# Nanobody substitutions against a bacterial HEAT repeat protein

The target was a bacterial HEAT repeat domain-containing protein, possibly one domain of it.

Target sequence: MTASIENLLKNSNLPGPRGNLELMYSFAHSANAMEISECMSYLRDDLRNSPEEFVVMCGLVGYAVLNRQNLPGCLAFLRRFASHGSWRIREAVAMGIQETGAGNMDLLILHLKSWLDGNELEKRAVVAGLCEPRLLIDKETVNEVLQILWDITLGFSASPGKISDAAKTLRQALGYGWSVAIVHHPIAGKKIFEQLAGMDNPHIRHIVKENLKKNRLLKMDKAWVEARIAGL

Starting nanobody, numbered sequentially: EVQLVESGGGLVQAGGSLRLSCAASGFDYEPIEEGWYRQAPGKQRVVVASIDPDDELYYPDSVKGRFTISRDNAKNTVYLQMNSLKPEDTAVYYCAKRGSAGSIGLHWGQGTQVTVSS

Predicted complex (target, then binder):
């Protein structure tokens, strides 16, 4: 065990409600391949709220930083963990996606579209990865993200009743992700969201209601938000 | 922007109970990590309860069996039920929340004092 990995284990802040994310990002941006490989050696299916869970998070984000120049290979690796039982490991996949997208959103979106054929947790990783303000600078990029959110959200149209825990996790991400994308392209975002709000599906209605609670939408256009709320 | 407001603290005799509440406003991400911390005089702030997005609970041994965290997502409120209180539970209690991926910081409340007399 290297001194770097010993430090991650000792200072993980786990078990607890919050891992040491400041340490994680510091490690990820300086880690070499040997350190990342050692982090990944702690991977287990039953990781839950432990120092080892934090070490694997560090390995995943570090892998993304180190391998971002080979985007297809990097994303294929991250995708293997998008459905992991640990919510922290699933979150690290989204964080890794965000590390690969900075300055490279066209290529990232191109390769992430294949994840839309995947399961609900893979789709959740796409939503969480792309709906990040620091990545949503270019309006053409935001248009593509809005279309991705639309395609994923419409997947609920076939599910009028109870949904799985994985689908609830996806629905939760869509409950904020729309608001992030909309404020980065208000004209296109409002137009597509209005179509969504007219749909008669309880999960789509849930997604619409959750997004309308977000302060970022109120700051963008209070009258529009109030009109949408009134039409619920 | 983000505000967390704790309430429900006070003075209670050993063996008694208190229920703390934490109301959130201005939070634009759904919480991924929610928890309660406490800070006794001259000591570091330490976790006493947490609930994760999968509704899994964590308690350190010092409070397990006595404290219960719960949440009401419709009200954006997190609760801490504290039973069988001991003088060593005397501290300022804080709630904390963290958002989803890309959000680094915890958002903290102002704290609420709990004092357990013997």

All structures here were predicted, and each outcome reflects a model's assessment of the interface rather than a measurement.

## CDR1, CDR2 and the patch around target Trp87

Trial 1, D28E+Y29F+E33R+G105A, ranked far lower than the starting design, which served as the reference. In CDR1, binder Glu33 had formed a salt bridge with target Arg88 while lying against Pro17, Arg18 and Trp87. Binder Asp28 had hydrogen-bonded to the target backbone at Asn215 and Arg216, Tyr29 had rested on target Tyr176, and Gly105 had only grazed target Arg18. The variant could not be placed confidently. Reversing a charge beside target arginines is a plausible cause, though that substitution was not isolated.

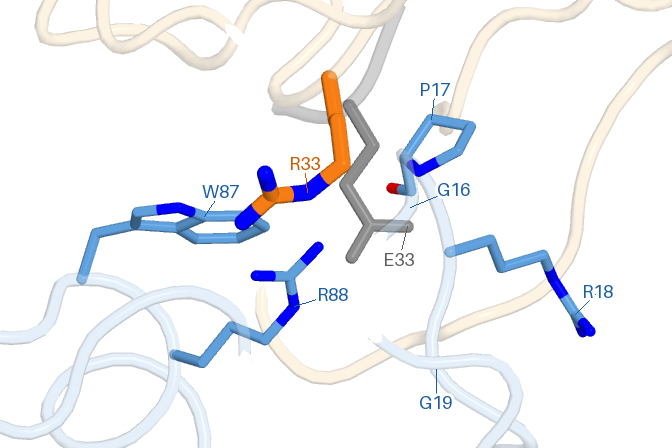
E33R laid onto the reference pose near target Arg18, Trp87 and Arg88, with the old side chain gray, the new one orange and target residues blue. The close-ups each come from a single predicted structure, whose polar contacts are dashed; the description keeps to bonds found in a majority of the models.

Trial 2, E34Q+D52Y+E56R, gave a large predicted loss. Binder Asp52 and Glu56 in CDR2 had each paired with target Arg48, and Asp52 had also hydrogen-bonded to target Trp87. Binder Glu34 had hardly reached target Pro17. No reliable pose emerged, perhaps because target Arg48 would now face a bulky ring and a like charge instead of acids.

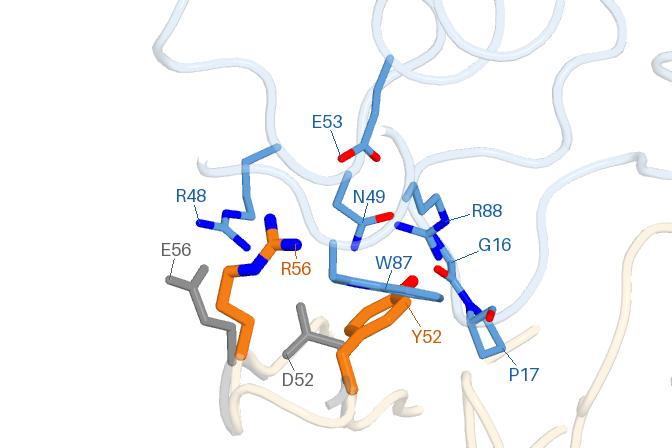
D52Y and E56R laid onto the reference pose near target Arg48, Asn49 and Trp87.

Y29T+D52W+Y58V, in trial 3, also ranked far lower. It removed the binder rings that had covered target Tyr176 (Tyr29) and target Pro15 and Gly16 (Tyr58), and put tryptophan in place of the small, polar Asp52. Either lost packing or crowding could explain why the binder's placement became uncertain.

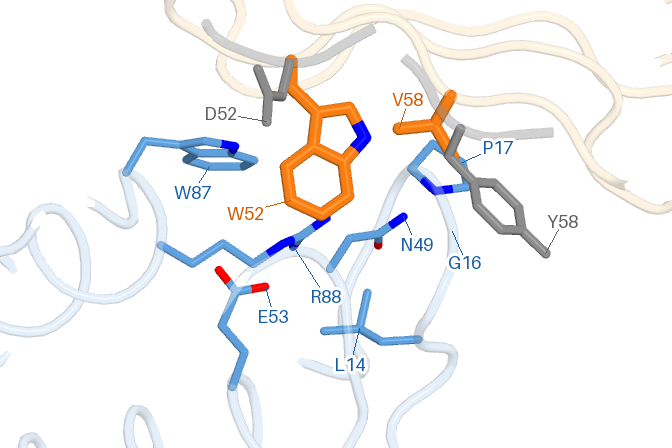
D52W and Y58V with target Gly16, Pro17, Asn49 and Trp87.

In trial 4, P53G alone produced a large predicted loss. Binder Pro53 in CDR2 had sat against target Trp87, and without it the model found no convincing pose. Proline offers an aromatic ring a nonpolar surface and also stiffens its own loop, so glycine probably gave up both packing and shape.

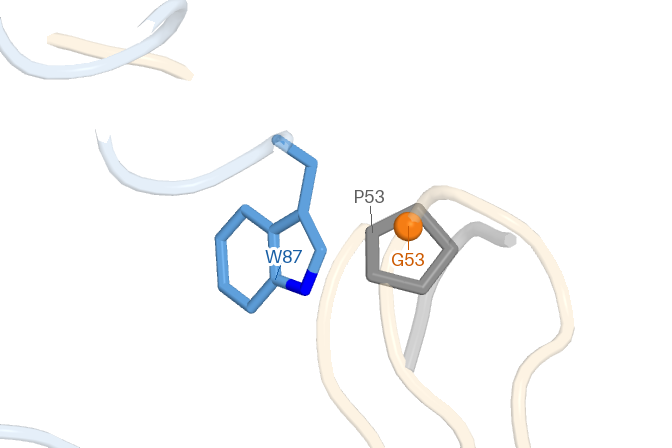
P53G beside target Trp87.

Trial 5, D52I, ranked far below the reference. Isoleucine could reproduce neither the salt bridge from binder Asp52 to target Arg48 nor its hydrogen bond to target Trp87, and the pose was no longer dependable. Together with the tyrosine and tryptophan variants, this suggested that a sizeable hydrophobic side chain suited position 52 poorly.

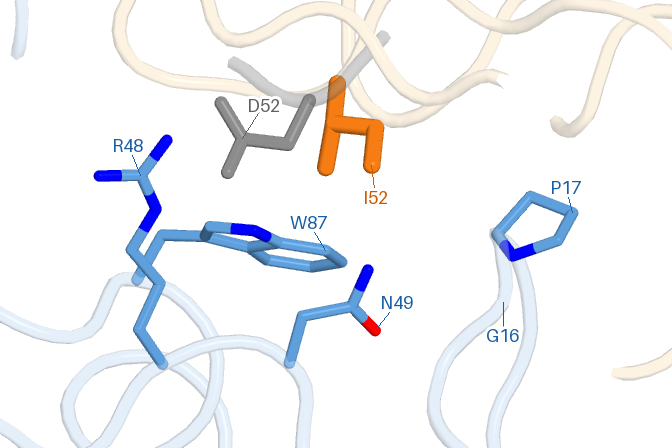
D52I with target Pro17, Arg48 and Trp87.

## The loops facing target Glu91, Tyr176 and Arg216

Trial 6 combined P31Y+Y58L+A101S, for a large predicted loss. Binder Pro31 had only brushed target Gln172, while Tyr58 had lain over target Pro15 and Gly16. In CDR3, Ala101 had touched target Ala94 and hydrogen-bonded through its backbone to target Glu91. With no trustworthy pose for the variant, altered loop shape and poorer packing could not be told apart.

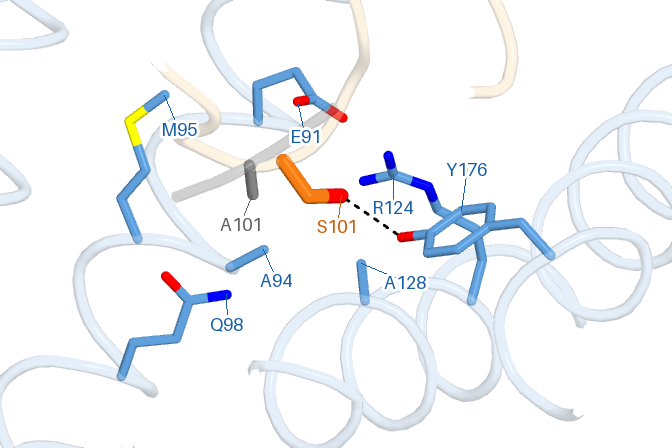
A101S among target Glu91, Ala94, Met95 and Tyr176.

Y29R+E33R+A101Y+G105R ranked far lower in trial 7. It put arginines at binder positions facing target Tyr176, Arg88 and Arg18, and a large ring where Ala101 had fitted against target Ala94. The model could not settle on a pose. As in trial 1, the Glu33 salt bridge was removed, and extra positive charge near target arginines may have made matters worse.

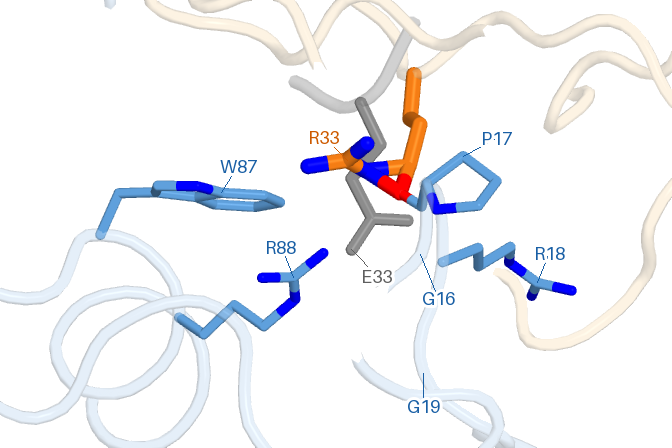
E33R with target Pro17, Arg18, Trp87 and Arg88.

Trial 8, D28Y+D54S+Y58D+L106V, was another large predicted loss. Binder Asp28 had held the target backbone at Asn215 and Arg216, and Asp54 had formed salt bridges with target Arg48 and Arg90. The other substitutions shortened side chains that had met target Pro15 and Gly16 (Tyr58) and Arg18 (Leu106). The resulting pose was uncertain, and too much had changed to blame any one position.

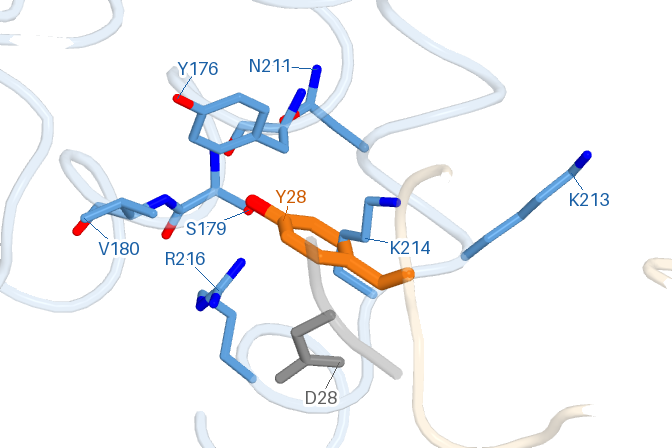
D28Y laid onto the reference pose near target Lys213, Lys214 and Arg216.

Trial 9, E30D, ranked higher and became the reference. Binder Glu30 in CDR1 had simply leaned on target Gln172, whereas Asp30 lay against target Tyr176 and formed salt bridges with Lys214 and Arg216. Its neighbours adjusted too: the backbone of binder Tyr29 hydrogen-bonded to target Lys214, and Pro31 settled onto target Gln172 and Tyr176.

In exchange, binder Asp28 lost the hydrogen bond from its own backbone to target Arg216, Ile32 left target Trp87, and Arg98 left target Arg18. Since the charge was unchanged, the gain probably came from geometry, with the shorter acid fitting this basic patch better.

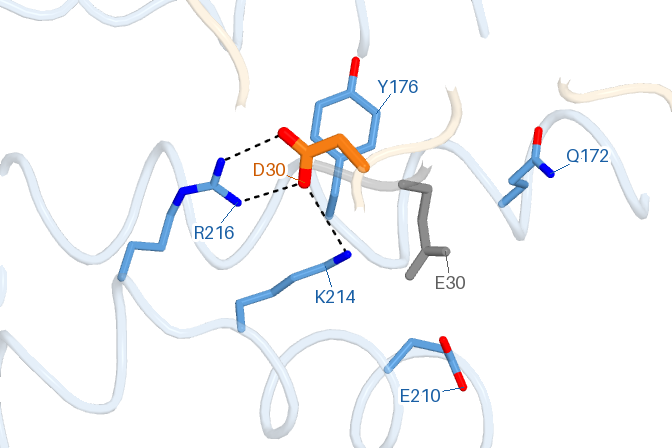
E30D with target Gln172, Tyr176, Lys214 and Arg216.

In trial 10, D30G+I32A+D52I+G105D ranked lower than the new reference. Binder Gly30 kept only a glancing contact with target Tyr176 and none of the salt bridges, and framework Val47 came away from target Gly16. Binder positions 32, 52 and 105 made little contact before or after; even Asp52 had no stable partner in this reference. Losing Asp30 was therefore the most visible explanation, although the other substitutions may have contributed.

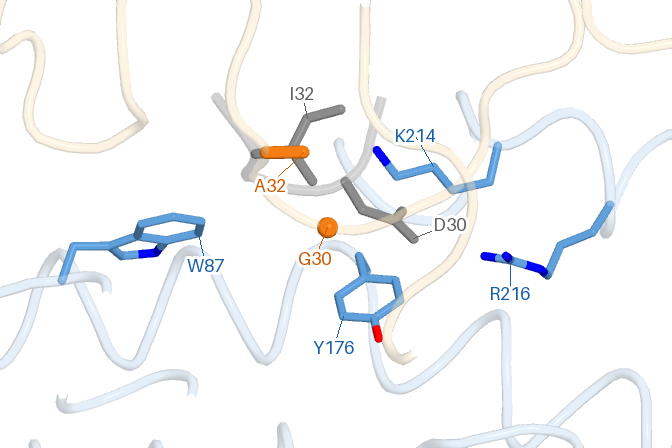
D30G and I32A with target Trp87, Tyr176, Lys214 and Arg216.

## CDR3 and its neighbouring loops

Trial 11, D52T+S100R+G105D, brought a large predicted gain, and all of it was carried forward alongside E30D. Binder Ser100 had merely skimmed target Arg216. Arg100 formed a salt bridge with target Glu91 and both hydrogen-bonded to and lay against Tyr176, despite the like charge of target Arg124 nearby. Binder Arg98 returned to target Arg18, and Ala101 reached target Val180.

Neither Thr52 nor Asp105 held a steady contact, so any contribution from them was not evident at the interface. The arginine's reach offers a tempting explanation, but the gain belonged to the set. It did show that position 52 could do without an acid in this background.

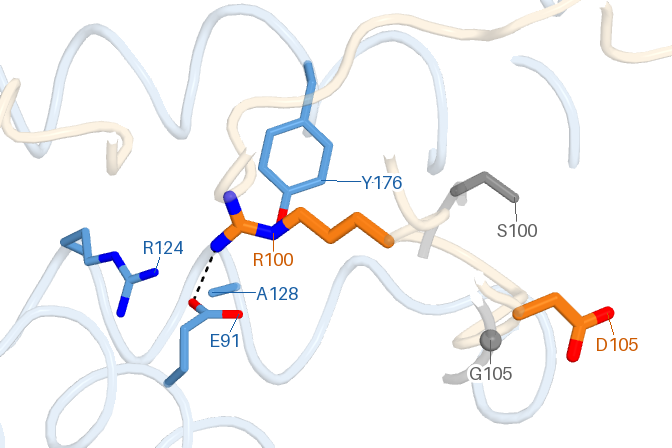
S100R and G105D, with the old binder laid onto the new pose and target Glu91, Arg124 and Tyr176 drawn.

D30E+S50A+R100Q+G102E ranked far lower in trial 12. It undid the favourable shortening at binder position 30, removed the charge that Arg100 had paired with target Glu91, and trimmed Ser50 beside target Pro17. It also placed an acid at Gly102, whose backbone had hydrogen-bonded to target Glu132. Repulsion there may have added to the damage, but there was no reliable pose to check.

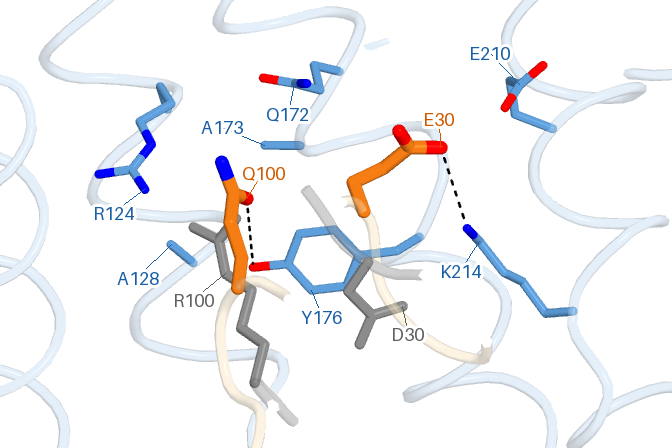
R100Q and D30E with target Arg124, Gln172, Tyr176 and Lys214.

Trial 13, I32A+P53G+R100S+A101P, led to a large predicted loss. Binder Ile32 and Pro53 had both rested on target Trp87, and the Pro53 backbone had hydrogen-bonded to target Gln172. In CDR3, the arginine facing target Glu91 and Tyr176 was removed, and a rigid proline replaced the alanine beside target Val180. The binder could not be positioned with confidence. P53G was a reasonable suspect, having been damaging by itself earlier.

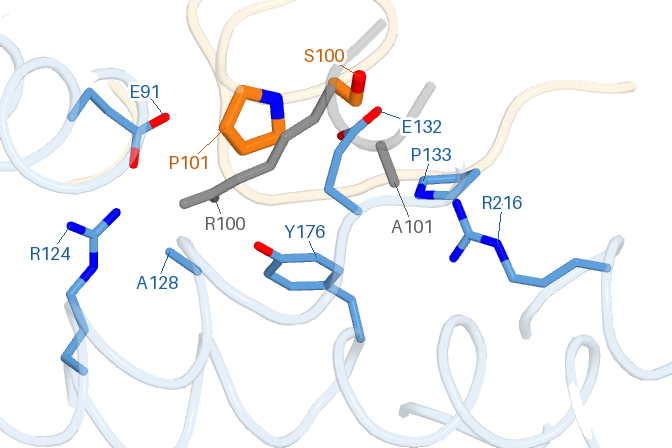
A101P and R100S laid onto the reference pose near target Glu91, Glu132 and Tyr176.

Y29Q+E56W+R100S+G102N ranked higher in trial 14 and became the reference. Where binder Gly102 had offered only backbone, Asn102 hydrogen-bonded to target Glu132 and the backbone of Cys131, and lay against Pro133. Binder Trp56 traded the salt bridge with target Arg48 for packing against Arg48 and Asn49. Gln29 kept the backbone hydrogen bond to target Lys214, which needs no aromatic ring.

Back at serine, binder position 100 only grazed target Arg216, so Arg100 was dispensable in this combination. Elsewhere, the backbone of binder Gly26 bonded to target Asn215, and Ala101 shifted from target Val180 to Tyr176. Asp30 lost its salt bridge with target Lys214, and Arg98 left target Leu21. The new contacts at positions 56 and 102 plausibly outweighed the losses, though neither substitution was tested alone.

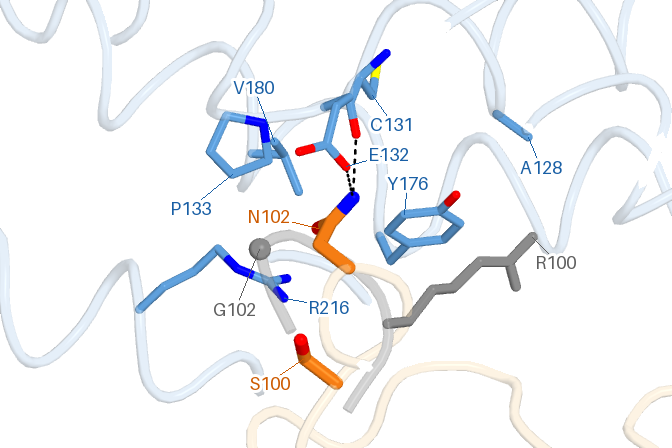
G102N and R100S with target Cys131, Glu132, Pro133 and Arg216.

Trial 15, I104Q, came out as a predicted loss. Binder Ile104 in CDR3 had nestled against target Leu21 and Glu22. Glutamine preserved the backbone hydrogen bond to target Arg18 but lay against Tyr25 instead. A branched, nonpolar side chain apparently matched this face of the helix better than a flexible amide.

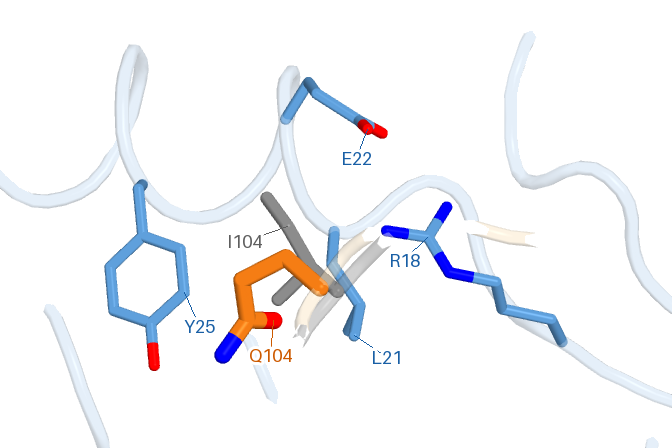
I104Q with target Arg18, Leu21, Glu22 and Tyr25.

Trial 16, D30G+P53G+N102G+I104R, ranked far lower. The glycines stripped away binder side chains that had engaged target Tyr176 and Arg216 (Asp30), Trp87 (Pro53), and Cys131 through Pro133 (Asn102). Arginine at 104 also put a charge where isoleucine had met target Leu21. No credible pose remained, probably through a mix of lost contacts and looser loops.

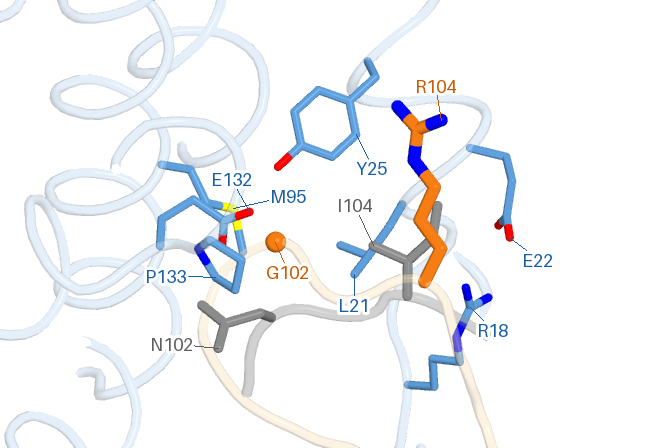
I104R and N102G with target Leu21, Glu22, Glu132 and Pro133.

## The interface as a whole

The best design came from trial 14 and ranked far higher than the start, with a confidently predicted interface. It carried Y29Q+E30D+D52T+E56W+G102N+G105D, position 100 having returned to serine.

Final sequence: EVQLVESGGGLVQAGGSLRLSCAASGFDQDPIEEGWYRQAPGKQRVVVASITPDDWLYYPDSVKGRFTISRDNAKNTVYLQMNSLKPEDTAVYYCAKRGSANSIDLHWGQGTQVTVSS

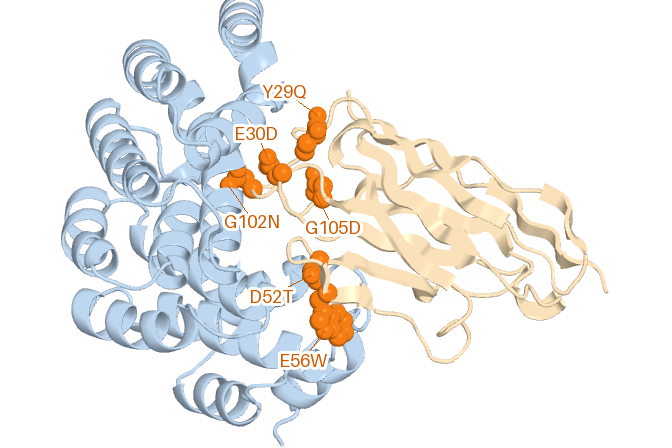
The final complex, with the target pale blue, the binder pale orange and side chains that differ from the start shown as orange spheres.

The predictions favored binder acids facing the target's arginines: Asp28 and Asp30 at Arg216, Glu33 at Arg88, and Asp54 at Arg90. Single substitutions supported a short acid at binder position 30, proline at 53 against target Trp87, and nonpolar isoleucine at 104 against target Leu21 and Glu22. Support for an amide at 102 beside target Glu132, tryptophan at 56 against target Arg48, and small, polar threonine at 52 came only from combinations. The best design also kept binder Tyr37, Val47, Ser50, Tyr58, Arg98 and Leu106 around the target's Pro15 to Arg18 loop.

The predictions disfavored glycine at binder position 53, bulky hydrophobic residues at 52 and glutamine at 104. On the weaker evidence of combined substitutions, they also argued against arginine at 33, glycine at 30 and removing the aromatic ring at 58.